# A nanobody against ribosomal protein uS8

The target is small ribosomal subunit protein uS8 from Candidatus Berkelbacteria.

Target sequence: MNDPIADMFIQIQNAQNAQKKTLDVEFSKVKMAILNILKESQKINNFREIVDKRRPAVKKIEIELSQKGSLIKRISRPGRRVYVSGSRIPRPKSPRGLLILSTSEGMMTGEEARKKGLGGEIIGEVI

Starting nanobody, numbered sequentially along the chain: EVQLQASGGGLVQAGGSLRLSCAASRSISSLDLLGWYRQAPGKQRELVASIFRSGPTNYPDSVKGRFAISRDNAENTVYLQMNSLKPEDTAVYYCNTRDDDLNNFWGQGTQVTVSS

Predicted complex (target, then binder):
Amino acid sequence: MNDPIADMFIQIQNAQNAQKKTLDVEFSKVKMAILNILKESQKINNFREIVDKRRPAVKKIEIELSQKGSLIKRISRPGRRVYVSGSRIPRPKSPRGLLILSTSEGMMTGEEARKKGLGGEIIGEVI
Amino acid sequence: EVQLQASGGGLVQAGGSLRLSCAASRSISSLDLLGWYRQAPGKQRELVASIFRSGPTNYPDSVKGRFAISRDNAENTVYLQMNSLKPEDTAVYYCNTRDDDLNNFWGQGTQVTVSS
């Protein structure tokens, strides 16, 4: 079963380990939403939508990587989804970590979802 | 593309019940998330109930215990059972679905008015 979100997390980890400054991934709205959380939490420096020069109809995302690498774990997978109620959102395992949740009101951090009382799917954890 | 048709709204006295229905133009078993939202005049739209494809439900505290979301995959319909209605539940109610690519689809609203 394909997991483009897990693939992106692996690509980010590999690029950070190789000390690359940027990484290109295939576009999706889900990836854009996750990257926005990572940027606002300072886990990446920036991201932007770009087009493939050879195939202009193909959209990609250029990710500007942080020099302070982070471990990003996939939690919910297409073959084994993980959900939590708004009252049971776990705290991140590390003090600078965060959970990424997909809720009915959008993709947000676990802290934000907890404040709103929104449950959802635990997409991943940044450690 | 998903087309949604919400129905079942109306006028009800406080303490009463209503059941809202939302018919979908394609199989709801293929949609990631189904939900009901409401918007009172001058207020932001707020979540009332949601149900994920795998079954977990979510409700804000303001309606928890009084409202229940359910789904009927065979009829392609999502329901909202509203019990113990209060005047502050007065709003336009909307159904919403979201697919695996985070595309949201909204139905037309149905008015619920709760008189004291």

All structures and outcomes here are computed predictions, and no affinity has been measured.

## 1. Ser29Ala and Pro56Phe

In the binder, Ser29 of CDR1 has no consistent target contact, while Pro56 of CDR2 rests against target Tyr83. Predicted binding after these replacements is much stronger, and the mutant becomes the running best.

Ala29 remains uninvolved, but Phe56 extends across target Tyr83, Val84 and Ser85. The broader aromatic surface is the likelier cause, although neither replacement is tested alone.

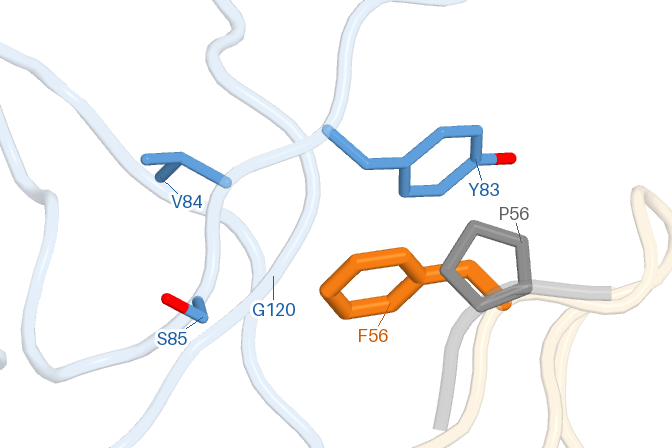
Pro56Phe beside target Tyr83, Val84 and Ser85, with the old side chain gray, the new one orange and target residues blue. Each close-up shows one of several predicted models, with close polar atoms joined by dashes; the text counts only contacts that most of the models share.

## 2. Leu33Met and Phe52Trp

Binder Leu33 in CDR1 touches target Ser104, and Phe52 in CDR2 lies against target Tyr83 and Gly120. The predicted verdict is that the pair stabilizes binding, so both replacements carry forward.

Met33 keeps the Ser104 contact, while Trp52 adds target Thr103 to its predecessor's partners. The larger indole may fill this space better, though methionine could also contribute.

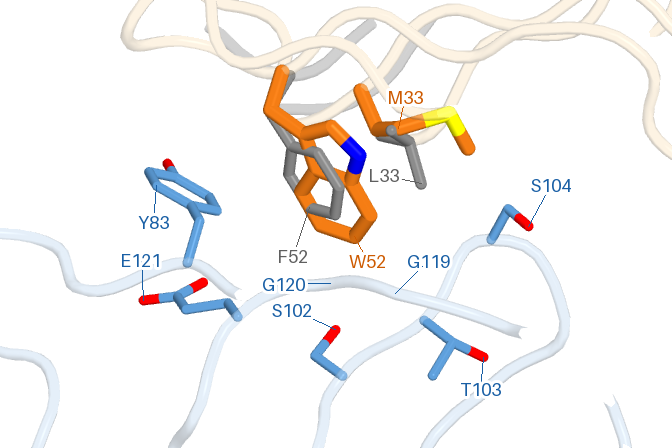
Phe52Trp and Leu33Met near target Tyr83, Thr103, Ser104 and Gly120.

## 3. Asp101Trp and Leu102Ile

In the binder's CDR3, Asp101 grazes target Lys29 and Leu102 meets Val30, both on a helix. Against the running best, the mutant is at a large predicted disadvantage.

It cannot be placed reliably on the target, so its contacts are unknown. Putting a bulky ring where a small acid sat near lysine seems the more disruptive change.

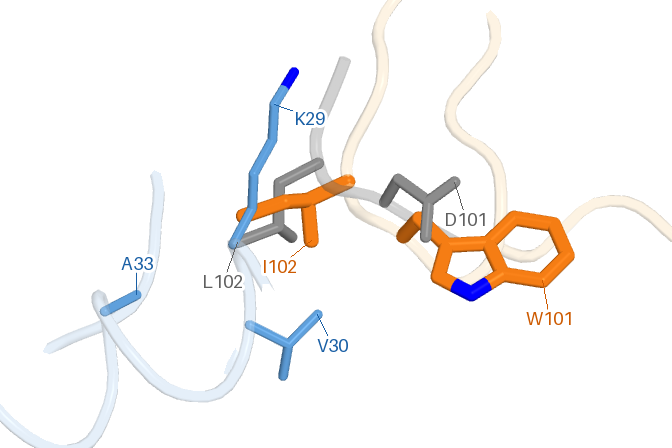
Asp101Trp and Leu102Ile near target Lys29, Val30 and Ala33.

## 4. Ser54Pro and Asn58Glu

Both binder positions are in CDR2: Ser54 touches target Tyr83, and Asn58 only brushes target Ser85, Gly86, Leu118 and Gly119. In terms of predicted binding, this is a step backward from the running best.

Pro54 still meets Tyr83, while Glu58 contacts Leu118 and hydrogen-bonds to the Gly119 backbone. Binder Asp32 gains interactions with target Arg81 and Tyr83, but binder Phe56 loses Tyr83 and framework Leu47 loses target Ser104. Proline may constrain the loop enough to shift the fit.

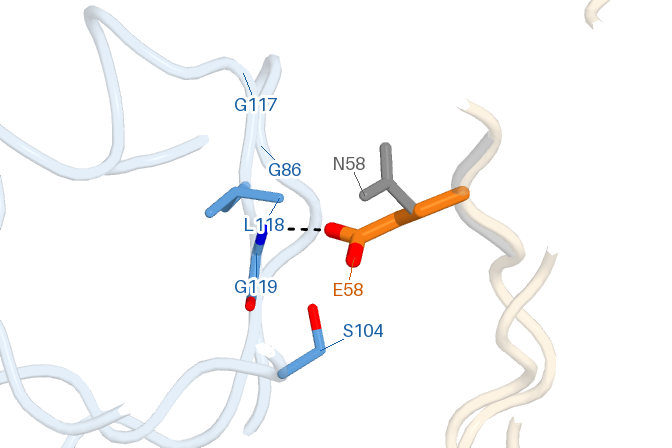
Asn58Glu near target Gly86, Leu118 and Gly119, with the old binder laid onto the new pose.

## 5. Leu31Met and Asn58Glu

Binder Leu31 in CDR1 has no regular target partner, and Asn58 again only skims the target. The predicted binding outcome is a gain, making this mutant the running best.

Met31 stays out of contact. Glu58 lies against target Gly119 and hydrogen-bonds to the backbones of Gly86 and Gly119, plausibly because it reaches farther than asparagine. Binder Asp101 also settles against target Ser28 and Lys29, bonding to the latter's backbone. Glutamate is evidently tolerated, which casts suspicion on the proline in mutant 4.

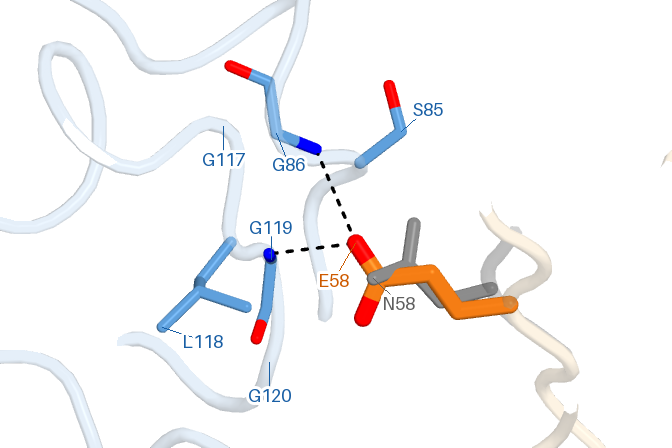
Asn58Glu among target Ser85, Gly86, Leu118 and Gly119.

## 6. Phe56Gln and Leu102Ala

Binder Phe56 covers target Tyr83 and Val84, while Leu102 contacts target Val30. Applied to this binder, the replacements are predicted to be highly detrimental to binding.

No dependable arrangement of the complex emerges. One replacement is polar and the other much smaller, so the likely cost is lost hydrophobic contact at two separate patches.

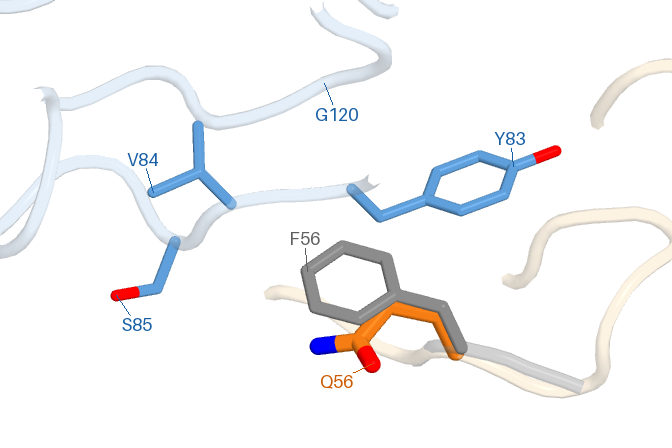
Phe56Gln beside target Tyr83, Val84 and Ser85.

## 7. Arg53Glu and Arg98Ile

Binder Arg53 in CDR2 sits near the similarly charged target Arg81. Arg98 in CDR3 hydrogen-bonds to target Ser102 and the Thr103 backbone. Modelled binding after these replacements is far weaker.

The mutant's position on the target is uncertain. Glutamate should suit Arg81, but isoleucine cannot supply arginine's side-chain hydrogen bonds, making position 98 the stronger suspect.

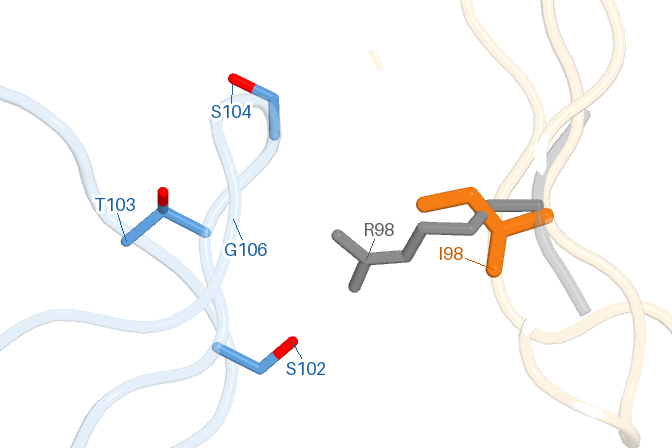
Arg98Ile near target Ser102 and Thr103, with the mutant laid onto the earlier design's pose.

## 8. Asp32Asn and Arg53Glu

Each binder residue faces a charge of its own sign: Asp32 in CDR1 is near target Glu121, and Arg53 near target Arg81. The computed verdict is that this pair destabilizes binding.

Asn32 hydrogen-bonds to Glu121, and Glu53 forms a salt bridge with Arg81. Binder Asp100 also pairs with Arg81 and Asp101 bonds to target Ser28, while binder Trp52 loses a contact with target Ser102. These mostly attractive changes do not explain the result. The milder loss does support suspecting Arg98Ile in mutant 7.

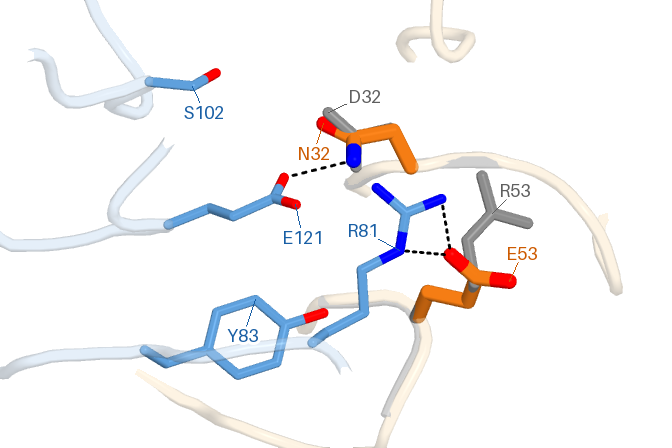
Asp32Asn and Arg53Glu near target Arg81 and Glu121.

## 9. Met33Phe and Phe56Ile

Binder Met33 touches target Ser104, and Phe56 spans target Tyr83 and Val84. Compared with this mutant, the running best holds a large advantage in predicted binding.

Phe33 retains Ser104, but Ile56 reaches only Tyr83. In the binder's framework, Tyr37 loses its hydrogen bond to the Ser104 backbone and Leu47 loses contact with that residue. Trp52 also leaves target Ser102, although Asp100 gains a salt bridge to target Arg81. Crowding at 33 and reduced coverage at 56 may both matter.

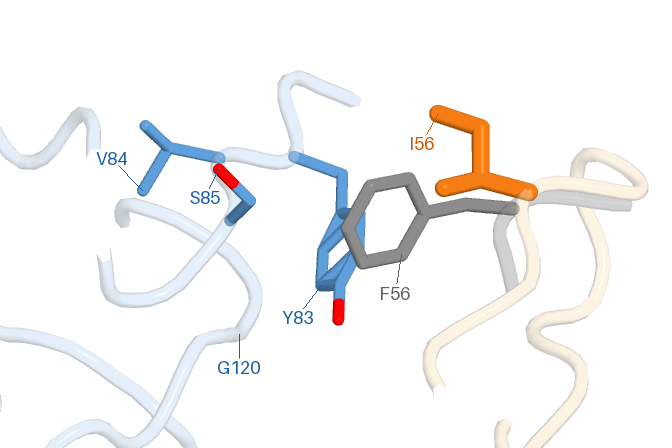
Phe56Ile beside target Tyr83, Val84 and Ser85.

## 10. Ser54Asp and Leu102Ile

Binder Ser54 contacts target Tyr83, and Leu102 contacts target Val30. For predicted binding, the mutant is a step down from the running best.

Both contacts survive, Ile102 adds target Lys29, and binder Asp32 forms a salt bridge with target Arg81. Nothing there accounts for the loss. Since Ile102 is compatible with a defined complex here, Trp101 looks the likelier problem in mutant 3.

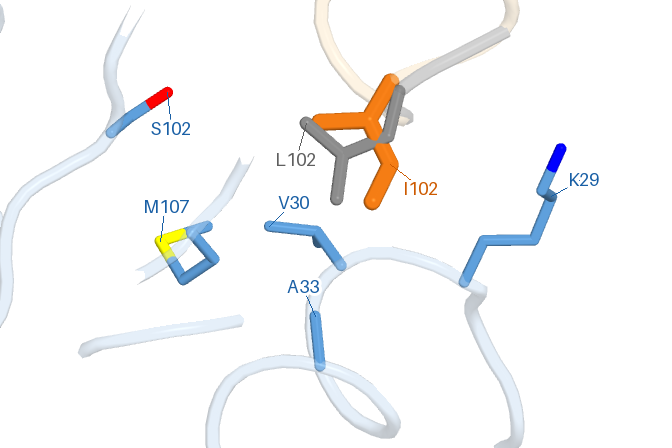
Leu102Ile near target Lys29, Val30 and Ala33.

## 11. Phe56Met and Asp101Thr

Binder Phe56 lies over target Tyr83 and Val84. Asp101 nestles against target Ser28 and Lys29 and hydrogen-bonds to the backbones of Lys29 and Val30. Relative to the running best, the expected binding outcome is a large loss.

Met56 keeps both partners and adds target Ser85, whereas Thr101 merely grazes Lys29 and Val30. Binder Trp52 trades target Ser102 for Ser104, and binder Asp32 and Asp100 gain polar contacts. Losing the carboxylate's hold on the helix backbone is a plausible cause, though methionine may also substitute poorly for a ring.

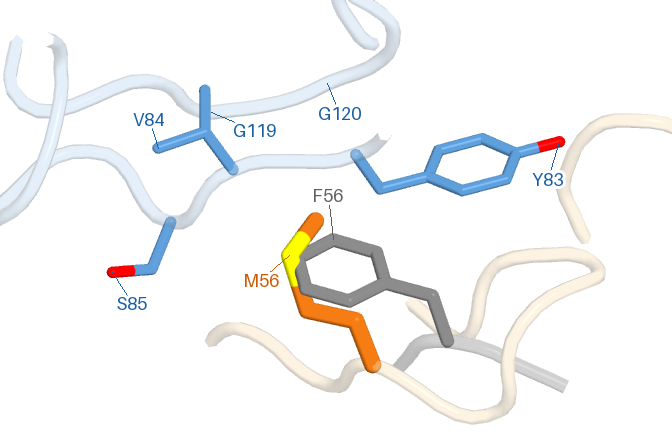
Phe56Met beside target Tyr83, Val84 and Ser85.

## 12. Arg53Pro and Arg98Ile

Binder Arg53 neighbors target Arg81, while Arg98 bonds to target Ser102 and Thr103. These replacements are predicted to be very harmful to binding.

Again the complex has no trustworthy geometry. Ile98 is shared with mutant 7, suggesting that the arginine's hydrogen bonds matter, although proline could separately distort CDR2.

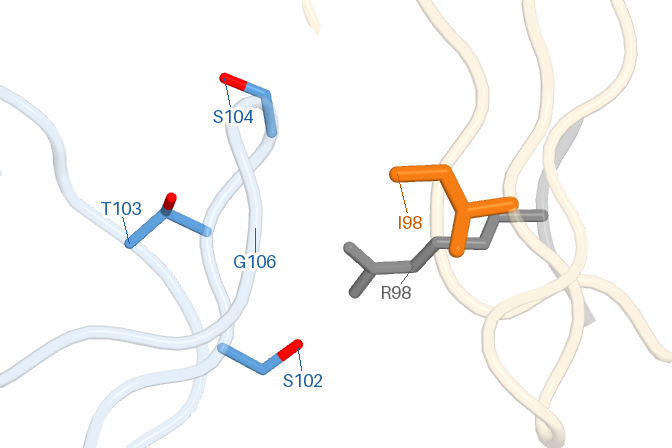
Arg98Ile near target Ser102, Thr103 and Ser104.

## 13. Ser54Lys and Asp101Pro

Binder Ser54 meets target Tyr83, and Asp101 holds the target backbone at Lys29 and Val30. Binding after these replacements is predicted to be much weaker.

Lys54 keeps Tyr83, while Pro101 touches target Val30 and Glu121 without those hydrogen bonds. Binder Asn103 loses its bond to target Lys29, and Glu58 its bond to target Gly86. Some new contacts appear around target Tyr83, Ser85 and Ser104, but they apparently cannot offset the lost polar anchoring.

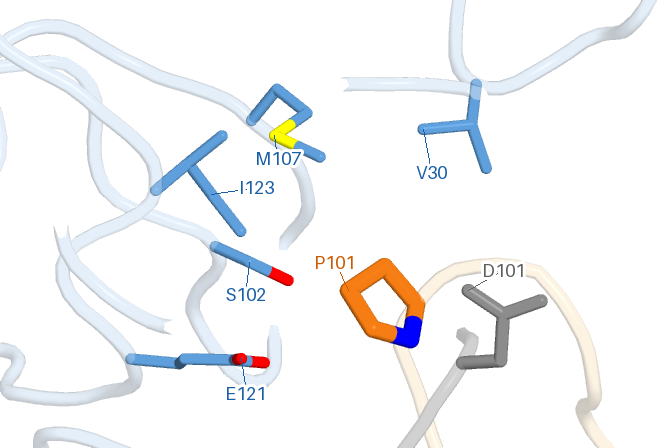
Asp101Pro near target Val30 and Glu121, with the old binder laid onto the new pose.

## 14. Met33Phe and Ser54Asn

Binder Met33 rests against target Ser104, and Ser54 against target Tyr83. The prediction classes this mutant as destabilizing for binding.

Both replacements retain those partners, and binder Asp32 and Arg53 gain contacts with target Arg81. As in mutant 9, however, framework Tyr37 and Leu47 let go of Ser104. The repetition suggests that a rigid ring at 33 pushes this target loop away from the framework.

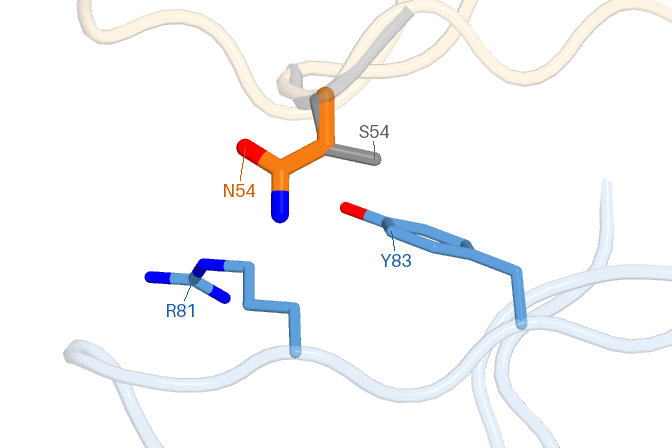
Ser54Asn near target Arg81 and Tyr83.

## 15. Asp32Phe and Asp101Leu

Binder Asp32 lies near target Glu121, while Asp101 engages target Ser28, Lys29 and Val30. The comparison of predicted binding heavily favors the running best.

The mutant's placement is too uncertain to read contacts from. Leucine cannot accept the backbone hydrogen bonds, consistent with the other losses at 101, and the bulk of Phe32 may add to the trouble.

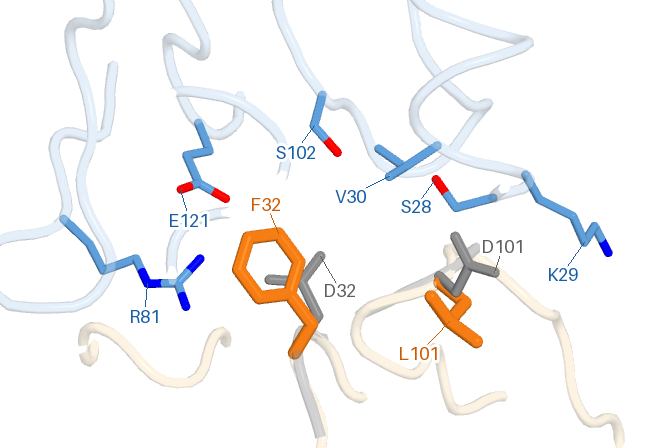
Asp32Phe and Asp101Leu near target Lys29, Val30 and Glu121, with the mutant laid onto the earlier design's pose.

## 16. Glu58Asp and Arg98Tyr

Binder Glu58 bonds to the backbones of target Gly86 and Gly119, and Arg98 to target Ser102 and Thr103. In predicted binding, this is a large step backward.

No reliable complex is obtained. Aspartate may be too short to reach the glycines, and tyrosine is unlikely to reproduce arginine's hydrogen bonding. Their separate effects are unresolved.

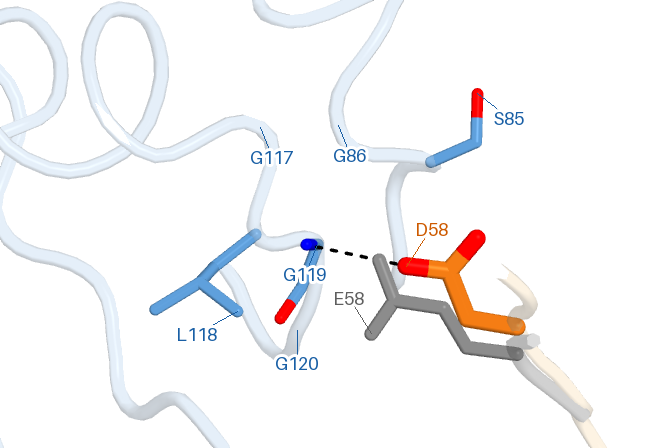
Glu58Asp near target Gly86, Leu118 and Gly119.

## The final design and what uS8 wants

Mutant 5 is the best overall, with a confidently modelled interface and far better predicted binding than the start. It carries Ser29Ala, Leu31Met, Leu33Met, Phe52Trp, Pro56Phe and Asn58Glu.

Final sequence: EVQLQASGGGLVQAGGSLRLSCAASRSIASMDMLGWYRQAPGKQRELVASIWRSGFTEYPDSVKGRFAISRDNAENTVYLQMNSLKPEDTAVYYCNTRDDDLNNFWGQGTQVTVSS

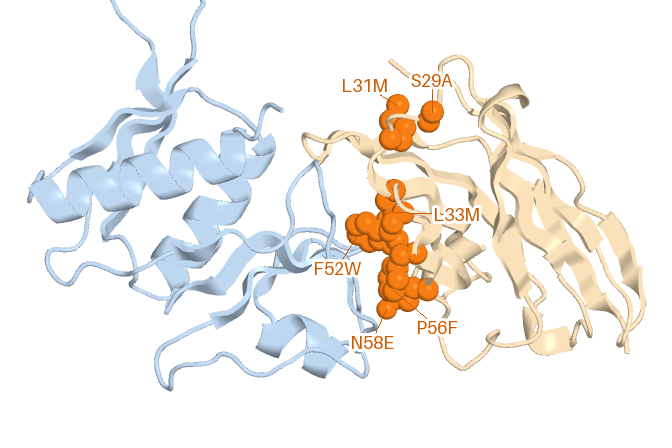
The final complex, with the target pale blue, the binder pale orange and side chains that differ from the start shown as orange spheres.

Because replacements always come in pairs, preferences at single positions are inferences. The predictions favor large aromatics at binder positions 52 and 56: tryptophan against target Tyr83, Ser102, Thr103 and Gly120, and phenylalanine over Tyr83 and Val84. At 33 they favor a flexible hydrophobic residue such as methionine, leaving room for framework Tyr37 and Leu47 to meet target Ser104.

They also favor polar side chains that reach the target's backbone: Glu58 at Gly86 and Gly119, Arg98 at Thr103 and neighboring Ser102, and Asp101 at Lys29 and Val30. Beside these, binder Leu102 covers Val30 and Asn103 bonds to Lys29.

The predictions argue against replacing Arg98 or Asp101, removing the ring at 56, or adding one at 33. Serine remains the safest choice at 54. Even relieving the like-charge pairings at binder positions 32 and 53 brings no predicted benefit, so an added salt bridge should not be assumed to improve this interface.